# Changing a nanobody against ribosome-binding factor A

The target is ribosome-binding factor A from Spirochaetales: MGEIRLKKVKSLLREEISSMISKKELKDPRIDPLSRISDISLSKDLKYAVVYISFFGAQAICDLTVEALNHSAGFIQGTLGRRLHLRAIPRLTFKSDRSIERGFEMNELLKGL

The starting nanobody, numbered sequentially along its chain: QVQLVESGGGLVQAGGSLRLSCAASGSISRIFYIGWYRQAPGKERELVAAIFIKSGTTYYADSVKGRFTISRDNAKNTVYLQMNSLKPEDTAVYYCAAKLKGRASEYWGQGTQVTVSS

Predicted structure:
């Protein structure tokens, strides 16, 4: 029930954010258009999303791309609001894809909400 | 295609300095970043420093912060790694690599040996 809606919202976010990256709609030169969304963790109330990023290159450099994406998070959220017909767009946080660390970071984020 | 040629490696005593050069040629306008990696015998290759070509933003591994400085000379299409206060644990083969925007692969140099004697 809520799981189906969460999956649908994740899919819409993944598709649109991936499009913004690949089409170079984000101006920060630290963002590689081949950056990929590996996962999205979405809160049950749809207020918060963690978007995990990977790309072909050094992991430490992915962290700098992630910093640039977080600097643009407000612009990305606003653009999603104009393009997606959702009641509310979650607040976005971008993180490097570190599989072991990802589970821990989502737990800490949710606890702080 | 990008070709990278490293130079500047050698033998140096602990506390000494070396400057490595990475000269790039070919499709250099598409370079996203250039990184210096090192690999000591029996260890995994690690990124020690990198520079984003367009923004000039730099990265340093914790083990080299304050001792190594990466810089570039756009007129010569060359990236430098100034290595100061060298330690025996800095001994490794150093490689430069270029990551192109929108490409999966990196282009690598052949490597240059750095040996730091105690």
């Amino acid at each position: 029930m809520g799981e189906i809606r969460l999956k649908k919202v994740k899919s819409l976010l993944r598709e649109e954010i991936s499009s913004m990256i690949s089409k170079k709609e984000l101006k920060d030169p630290r963002i590689d258009p081949l950056s990929r969304i590996s996962d999205i963790s979405l809160s049950k109330d749809l207020k918060y999303a963690v978007v995990y990023i990977s790309f072909f290159g050094a992991q430490a450099i992915c962290d700098l791309t992630v910093e640039a994406l977080n600097h643009s998070a407000g612009f990305i959220q606003g653009t999603l609001g104009r393009r997606l017909h959702l009641r509310a767009i979650p607040r976005l946080t971008f993180k490097s894809d570190r599989s072991i660390e990802r589970g821990f970071e989502m737990n800490e984020l949710l606890k702080g909400l | 295609q990008v070709q990278l040629v490293e130079s500047g490696g050698g033998l140096v005593q602990a506390g000494g300095s070396l400057r490595l050069s990475c000269a790039a040629s070919g499709s250099i306008s598409r370079i996203f970043y250039i990184g210096w990696y090192r690999q000591a015998p029996g260890k995994e290759r690690e990124l020690v420093a990198a520079i984003f070509i367009k923004s000039g933003t730099t990265y340093y591994a914790d083990s080299v912060k304050g001792r190594f400085t990466i810089s570039r000379d756009n007129a010569k299409n060359t990236v430098y790694l100034q290595m100061n206060s060298l330690k025996p644990e800095d001994t490794a083969v150093y490689y430069c690599a270029a990551k192109l925007k929108g490409r999966a692969s990196e282009y690598w140099g052949q490597g240059t040996q750095v040996t730091v004697s105690s």

However plausible, the structures and binding effects here are predictions, not measurements.

## F to R at position 32

Q: Is F to R at binder position 32 a good idea for predicted binding?

A: A bad idea; it drops sharply. In CDR1, F32 rests against target loop residues R30, I31 and D32. With arginine, no reliable complex emerges, perhaps because a flexible, charged chain cannot replace the ring's nonpolar surface.

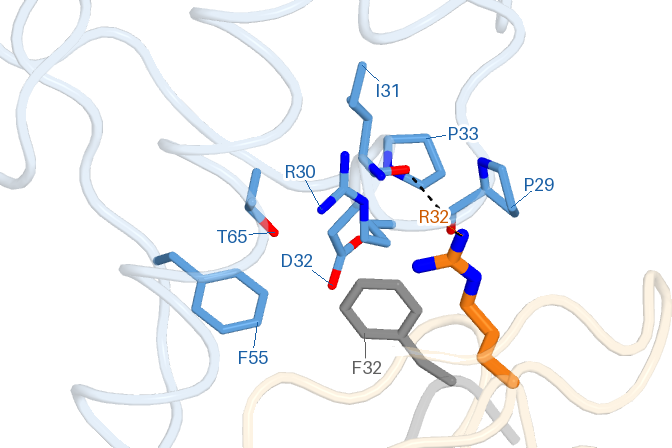
F to R at position 32 (old side chain gray, new orange), with target residues including R30, I31 and D32 in blue. The close-ups each come from a single predicted structure, whose polar contacts are dashed; the text follows the consensus of the predictions, so the two can differ.

## F to I at position 52

Q: Does F to I at position 52 make a better binder in the model?

A: Yes, and this mutant becomes the incumbent. Like phenylalanine, isoleucine in CDR2 touches target R30 and the helix residues I61 and L64. Its smaller size may let neighbours settle: binder F32, S55 and T57 gain target I61, P29 and L64 respectively, although framework L47 loses I61.

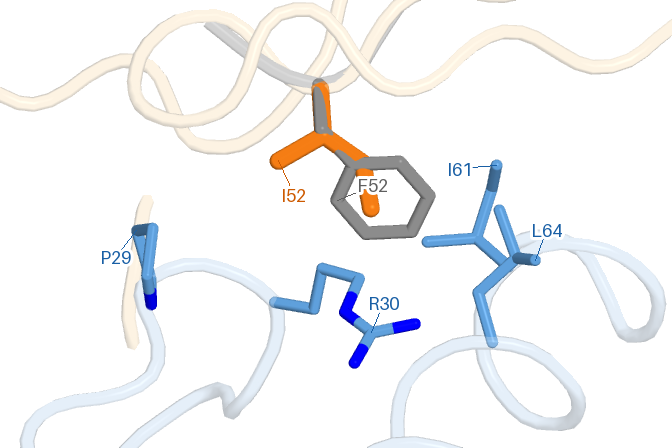
F to I at position 52 near target R30, I61 and L64, with the old binder overlaid on the new pose.

## F to N at position 32, A to G at 50, T to V at 57

Q: If these three changes were made, would predicted binding suffer?

A: Yes, badly, and the pose becomes uncertain. The incumbent's F32 now contacts target R30, I31, D32, F55 and I61; its A50 grazes I61, and T57 meets R30 and L64. Trading the ring for polar asparagine is a plausible cause, but the changes cannot be separated.

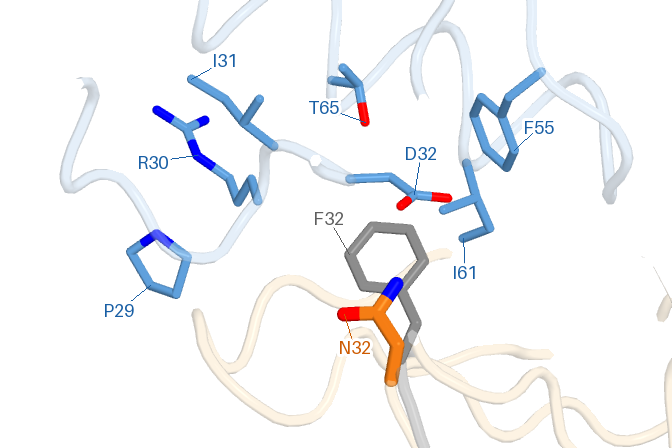
F to N at position 32, overlaid on the earlier pose near target I31, F55 and I61.

## K to M at position 99

Q: With K to M at position 99, how would the binder fare against the incumbent?

A: Likely far worse. In CDR3, K99 forms a salt bridge with target D32 and hydrogen-bonds to the backbone of F56. Neutral methionine still lies against F56 but makes neither bond, and binder G102 loses its backbone hydrogen bond to D32. The positive charge appears important.

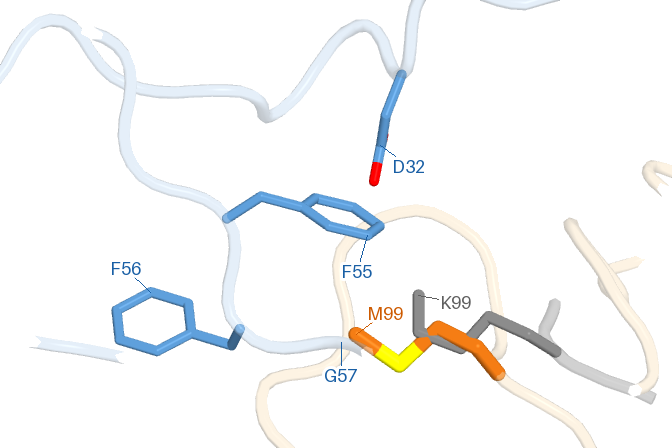
K to M at position 99 beside target D32 and F56.

## F to E at position 32

Q: Is F to E at position 32 expected to enhance or reduce affinity?

A: To reduce it greatly, with no dependable pose. Glutamate puts a negative charge where the ring meets target I31, F55 and I61, close to acidic D32. Since both charges fare poorly here, lost hydrophobic packing is the likelier shared explanation.

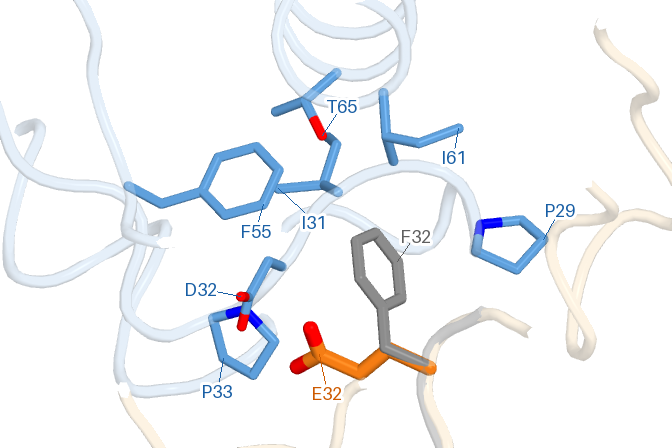
F to E at position 32, overlaid on the earlier pose near target D32, F55 and I61.

## I to T at position 52

Q: Does I to T at position 52 weaken predicted binding?

A: Yes, severely, leaving the binder's placement uncertain. Threonine is branched like isoleucine but shorter and polar, so it probably covers target R30, I61 and L64 less well. Both phenylalanine and isoleucine supply more nonpolar bulk.

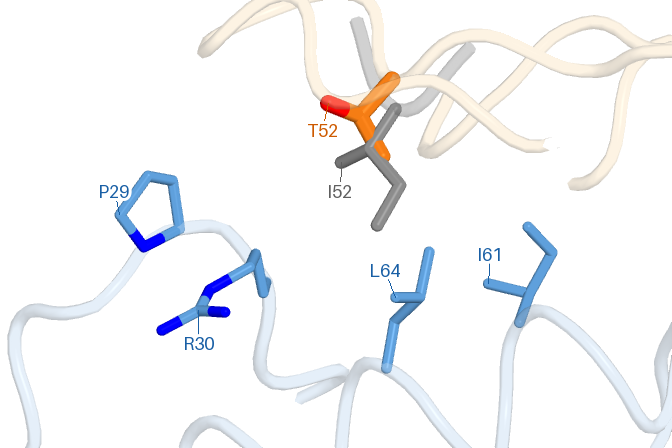
I to T at position 52, overlaid on the earlier pose near target R30, I61 and L64.

## F to P at position 32, I to T at 52, A to I at 104

Q: Is this trio a good idea for modelled binding?

A: A bad idea; it falls steeply, without a convincing complex. Threonine at 52 is already damaging alone, and proline removes the ring at 32. The effect of enlarging binder A104, which leans on target F56, stays unknown.

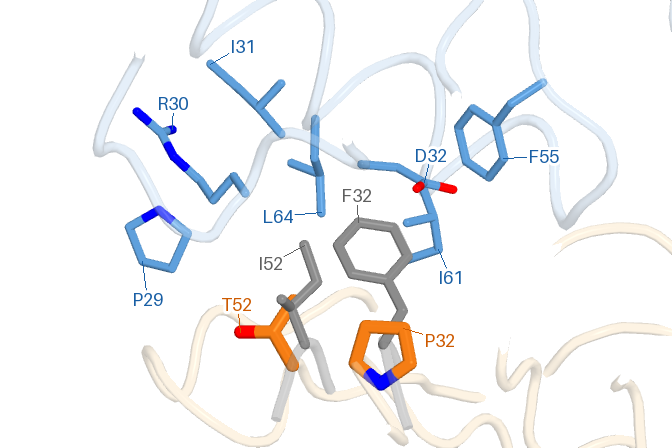
F to P at position 32 and I to T at 52, overlaid on the earlier pose near target R30, F55 and I61.

## Y to D at position 33

Q: Does Y to D at position 33 make a better predicted binder?

A: No, a much worse one, with no settled pose. CDR1's Y33 hydrogen-bonds to the backbone of target A58 and presses against I61. Aspartate is presumably too short for that bond and too polar for that packing.

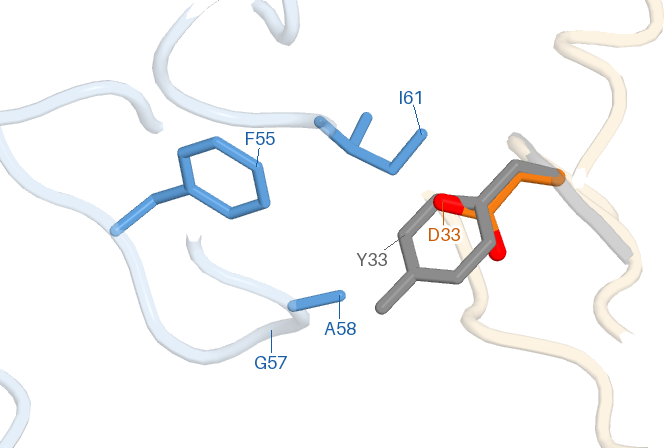
Y to D at position 33, overlaid on the earlier pose near target A58 and I61.

## F to R at position 32, T to Y at 57, A to W at 104

Q: If these changes were combined, would computed binding suffer?

A: Yes, heavily, and no trustworthy pose remains. Arginine at 32 could explain this by itself. The larger rings might crowd target R30 and L64 (from 57) or F56 (from 104), but this mutant cannot tell us.

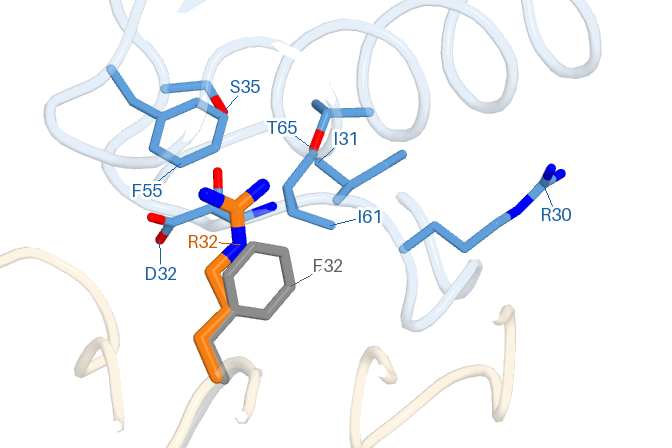
F to R at position 32, overlaid on the earlier pose near target R30, I31 and F55.

## Y to P at position 33

Q: How would Y to P at position 33 fare against the incumbent?

A: Likely far worse, with the complex in doubt. Proline has neither a hydroxyl to offer target A58 nor a long reach toward I61, and it may also distort CDR1.

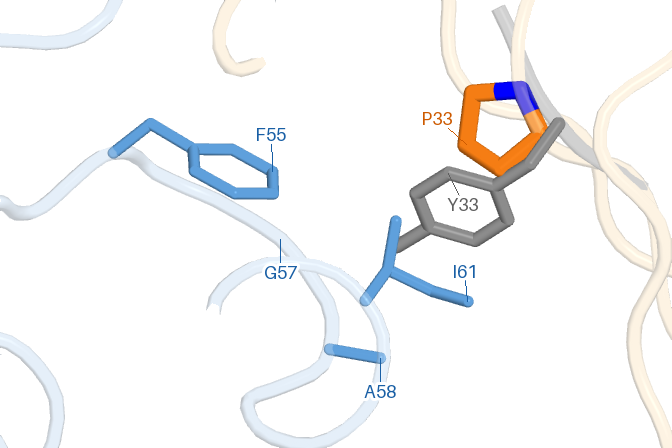
Y to P at position 33, overlaid on the earlier pose near target A58 and I61.

## K to R at position 101

Q: Is K to R at position 101 expected to raise or lower affinity?

A: To raise it, giving a new incumbent. CDR3's K101 only brushes target D32. Arginine hydrogen-bonds to the backbones of P29 and I31 and lies against P33, while binder Y33 gains contact with target F55. The charge is unchanged, so arginine's reach and extra hydrogen-bond donors probably help.

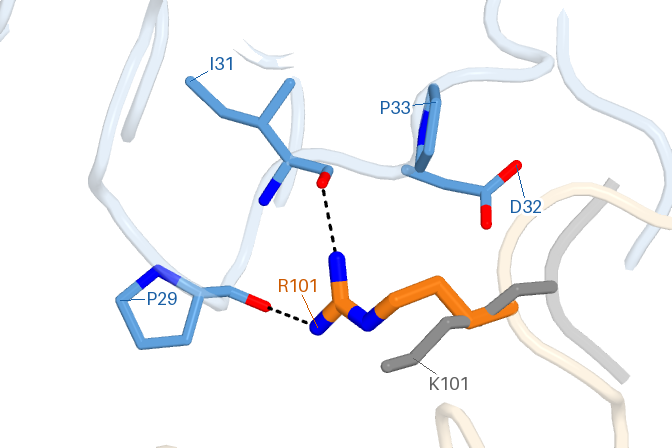
K to R at position 101 beside target P29, I31 and P33.

## S to G at position 105

Q: Does S to G at position 105 weaken modelled binding?

A: Yes, drastically, and the pose becomes unreliable. Binder S105 has no persistent target contact, so contacts do not explain this. Glycine may make CDR3 too flexible.

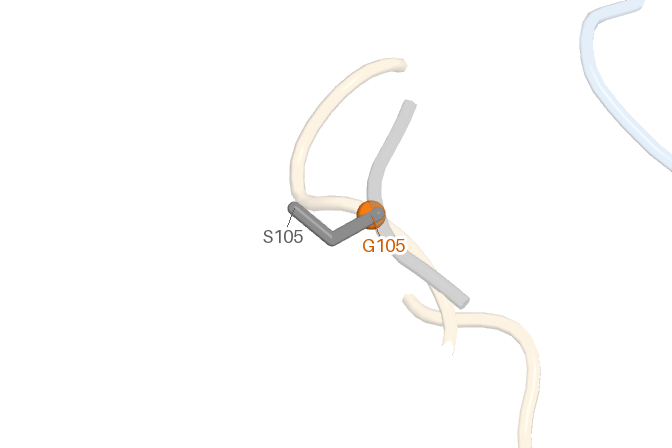
S to G at position 105, overlaid on the earlier pose, with no target residue near enough to draw.

## Y to G at position 33

Q: Good idea or bad for predicted binding: Y to G at position 33?

A: Bad; it plunges, with no credible pose. Glycine removes the side chain that now touches target F55, A58 and I61 and bonds to A58's backbone. Together with aspartate and proline, this suggests that losing tyrosine is the common problem.

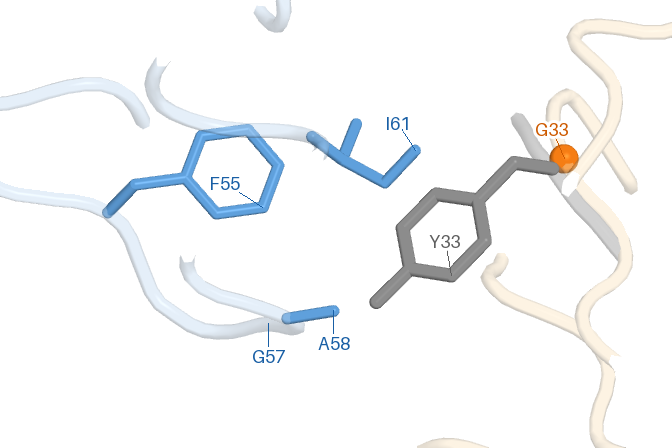
Y to G at position 33, overlaid on the earlier pose near target F55, A58 and I61.

## I to V at position 28, G to T at 102, A to P at 104

Q: Do these changes make a better binder in the model?

A: Yes, and all three pass into the incumbent. Position 28 has no lasting target contact either way. T102 gives up glycine's backbone hydrogen bond to target D32 and just grazes L34. P104 retains the contact with target F56, and binder A50 now sits against I61. Proline may stiffen CDR3 usefully, but no single change can take the credit.

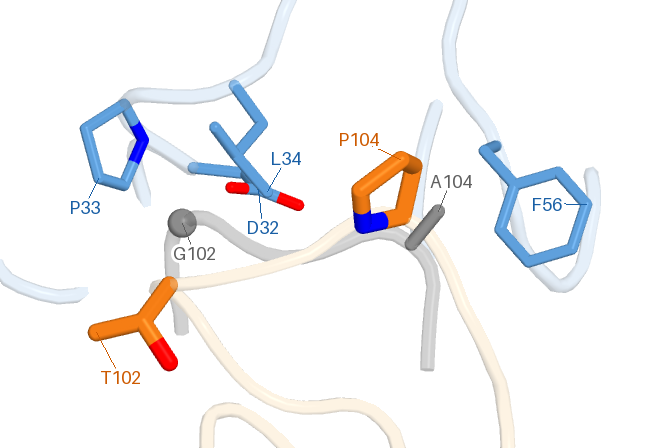
A to P at position 104 and G to T at 102 near target D32, L34 and F56.

## E to D at position 106

Q: If E to D at position 106 were made, would predicted binding suffer?

A: Yes, greatly, with no secure pose. Binder E106 only skims target F56, G57 and A58, too little to explain the loss. Aspartate keeps the charge but is shorter, which might unsettle CDR3.

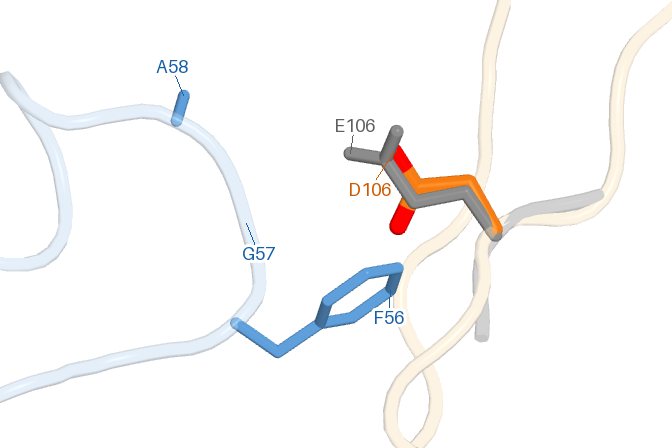
E to D at position 106, overlaid on the earlier pose near target F56, G57 and A58.

## I to V at position 34, K to R at 54, S to A at 55

Q: With these changes, how would the binder compare with the incumbent?

A: Likely better, and all three are kept. Binder position 34 makes no regular target contact before or after. In CDR2, R54 touches target P29 more lightly than lysine does, while A55 keeps serine's contact with it. Nonpolar alanine may suit the proline ring, but the contacts give no clear cause, and the changes are not tested separately.

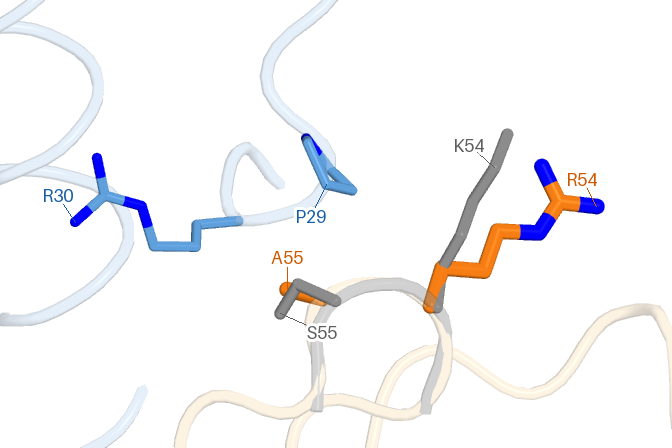
S to A at position 55 and K to R at 54 beside target P29 and R30.

## The resulting design

This last mutant is the best overall, predicted to bind far better than the start, with a confidently modelled interface: QVQLVESGGGLVQAGGSLRLSCAASGSVSRIFYVGWYRQAPGKERELVAAIIIRAGTTYYADSVKGRFTISRDNAKNTVYLQMNSLKPEDTAVYYCAAKLRTRPSEYWGQGTQVTVSS

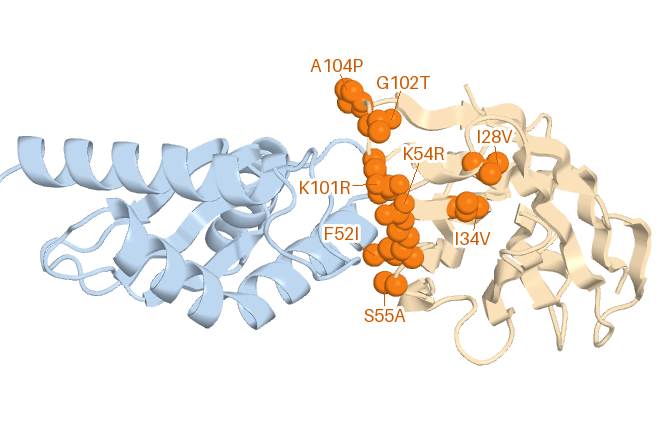
The whole complex, with the target pale blue, the binder pale orange and side chains differing from the start as orange spheres.

## What this target wants

The predictions favor nonpolar cover for the patch around target I31, F55, I61 and L64. Binder F32 and I52 supply it, while Y33 adds both packing and a hydrogen bond to target A58's backbone. Around them, binder A50, A55, T57, Y59 and P104 meet target I61, P29, L64, A60 and F56 respectively.

They also favor lysine at binder position 99, paired with target D32, and arginine at 101. In the final model, R101 still rests on target P33, but its backbone hydrogen bonds are no longer evident and it lies near the like-charged K24.

The changes to avoid, by these predictions, are charged residues at binder position 32, threonine at 52, short replacements for Y33 and loss of the charge at 99. Binder S105 and E106 are also best kept: despite little target contact, even modest changes there sharply reduce predicted binding.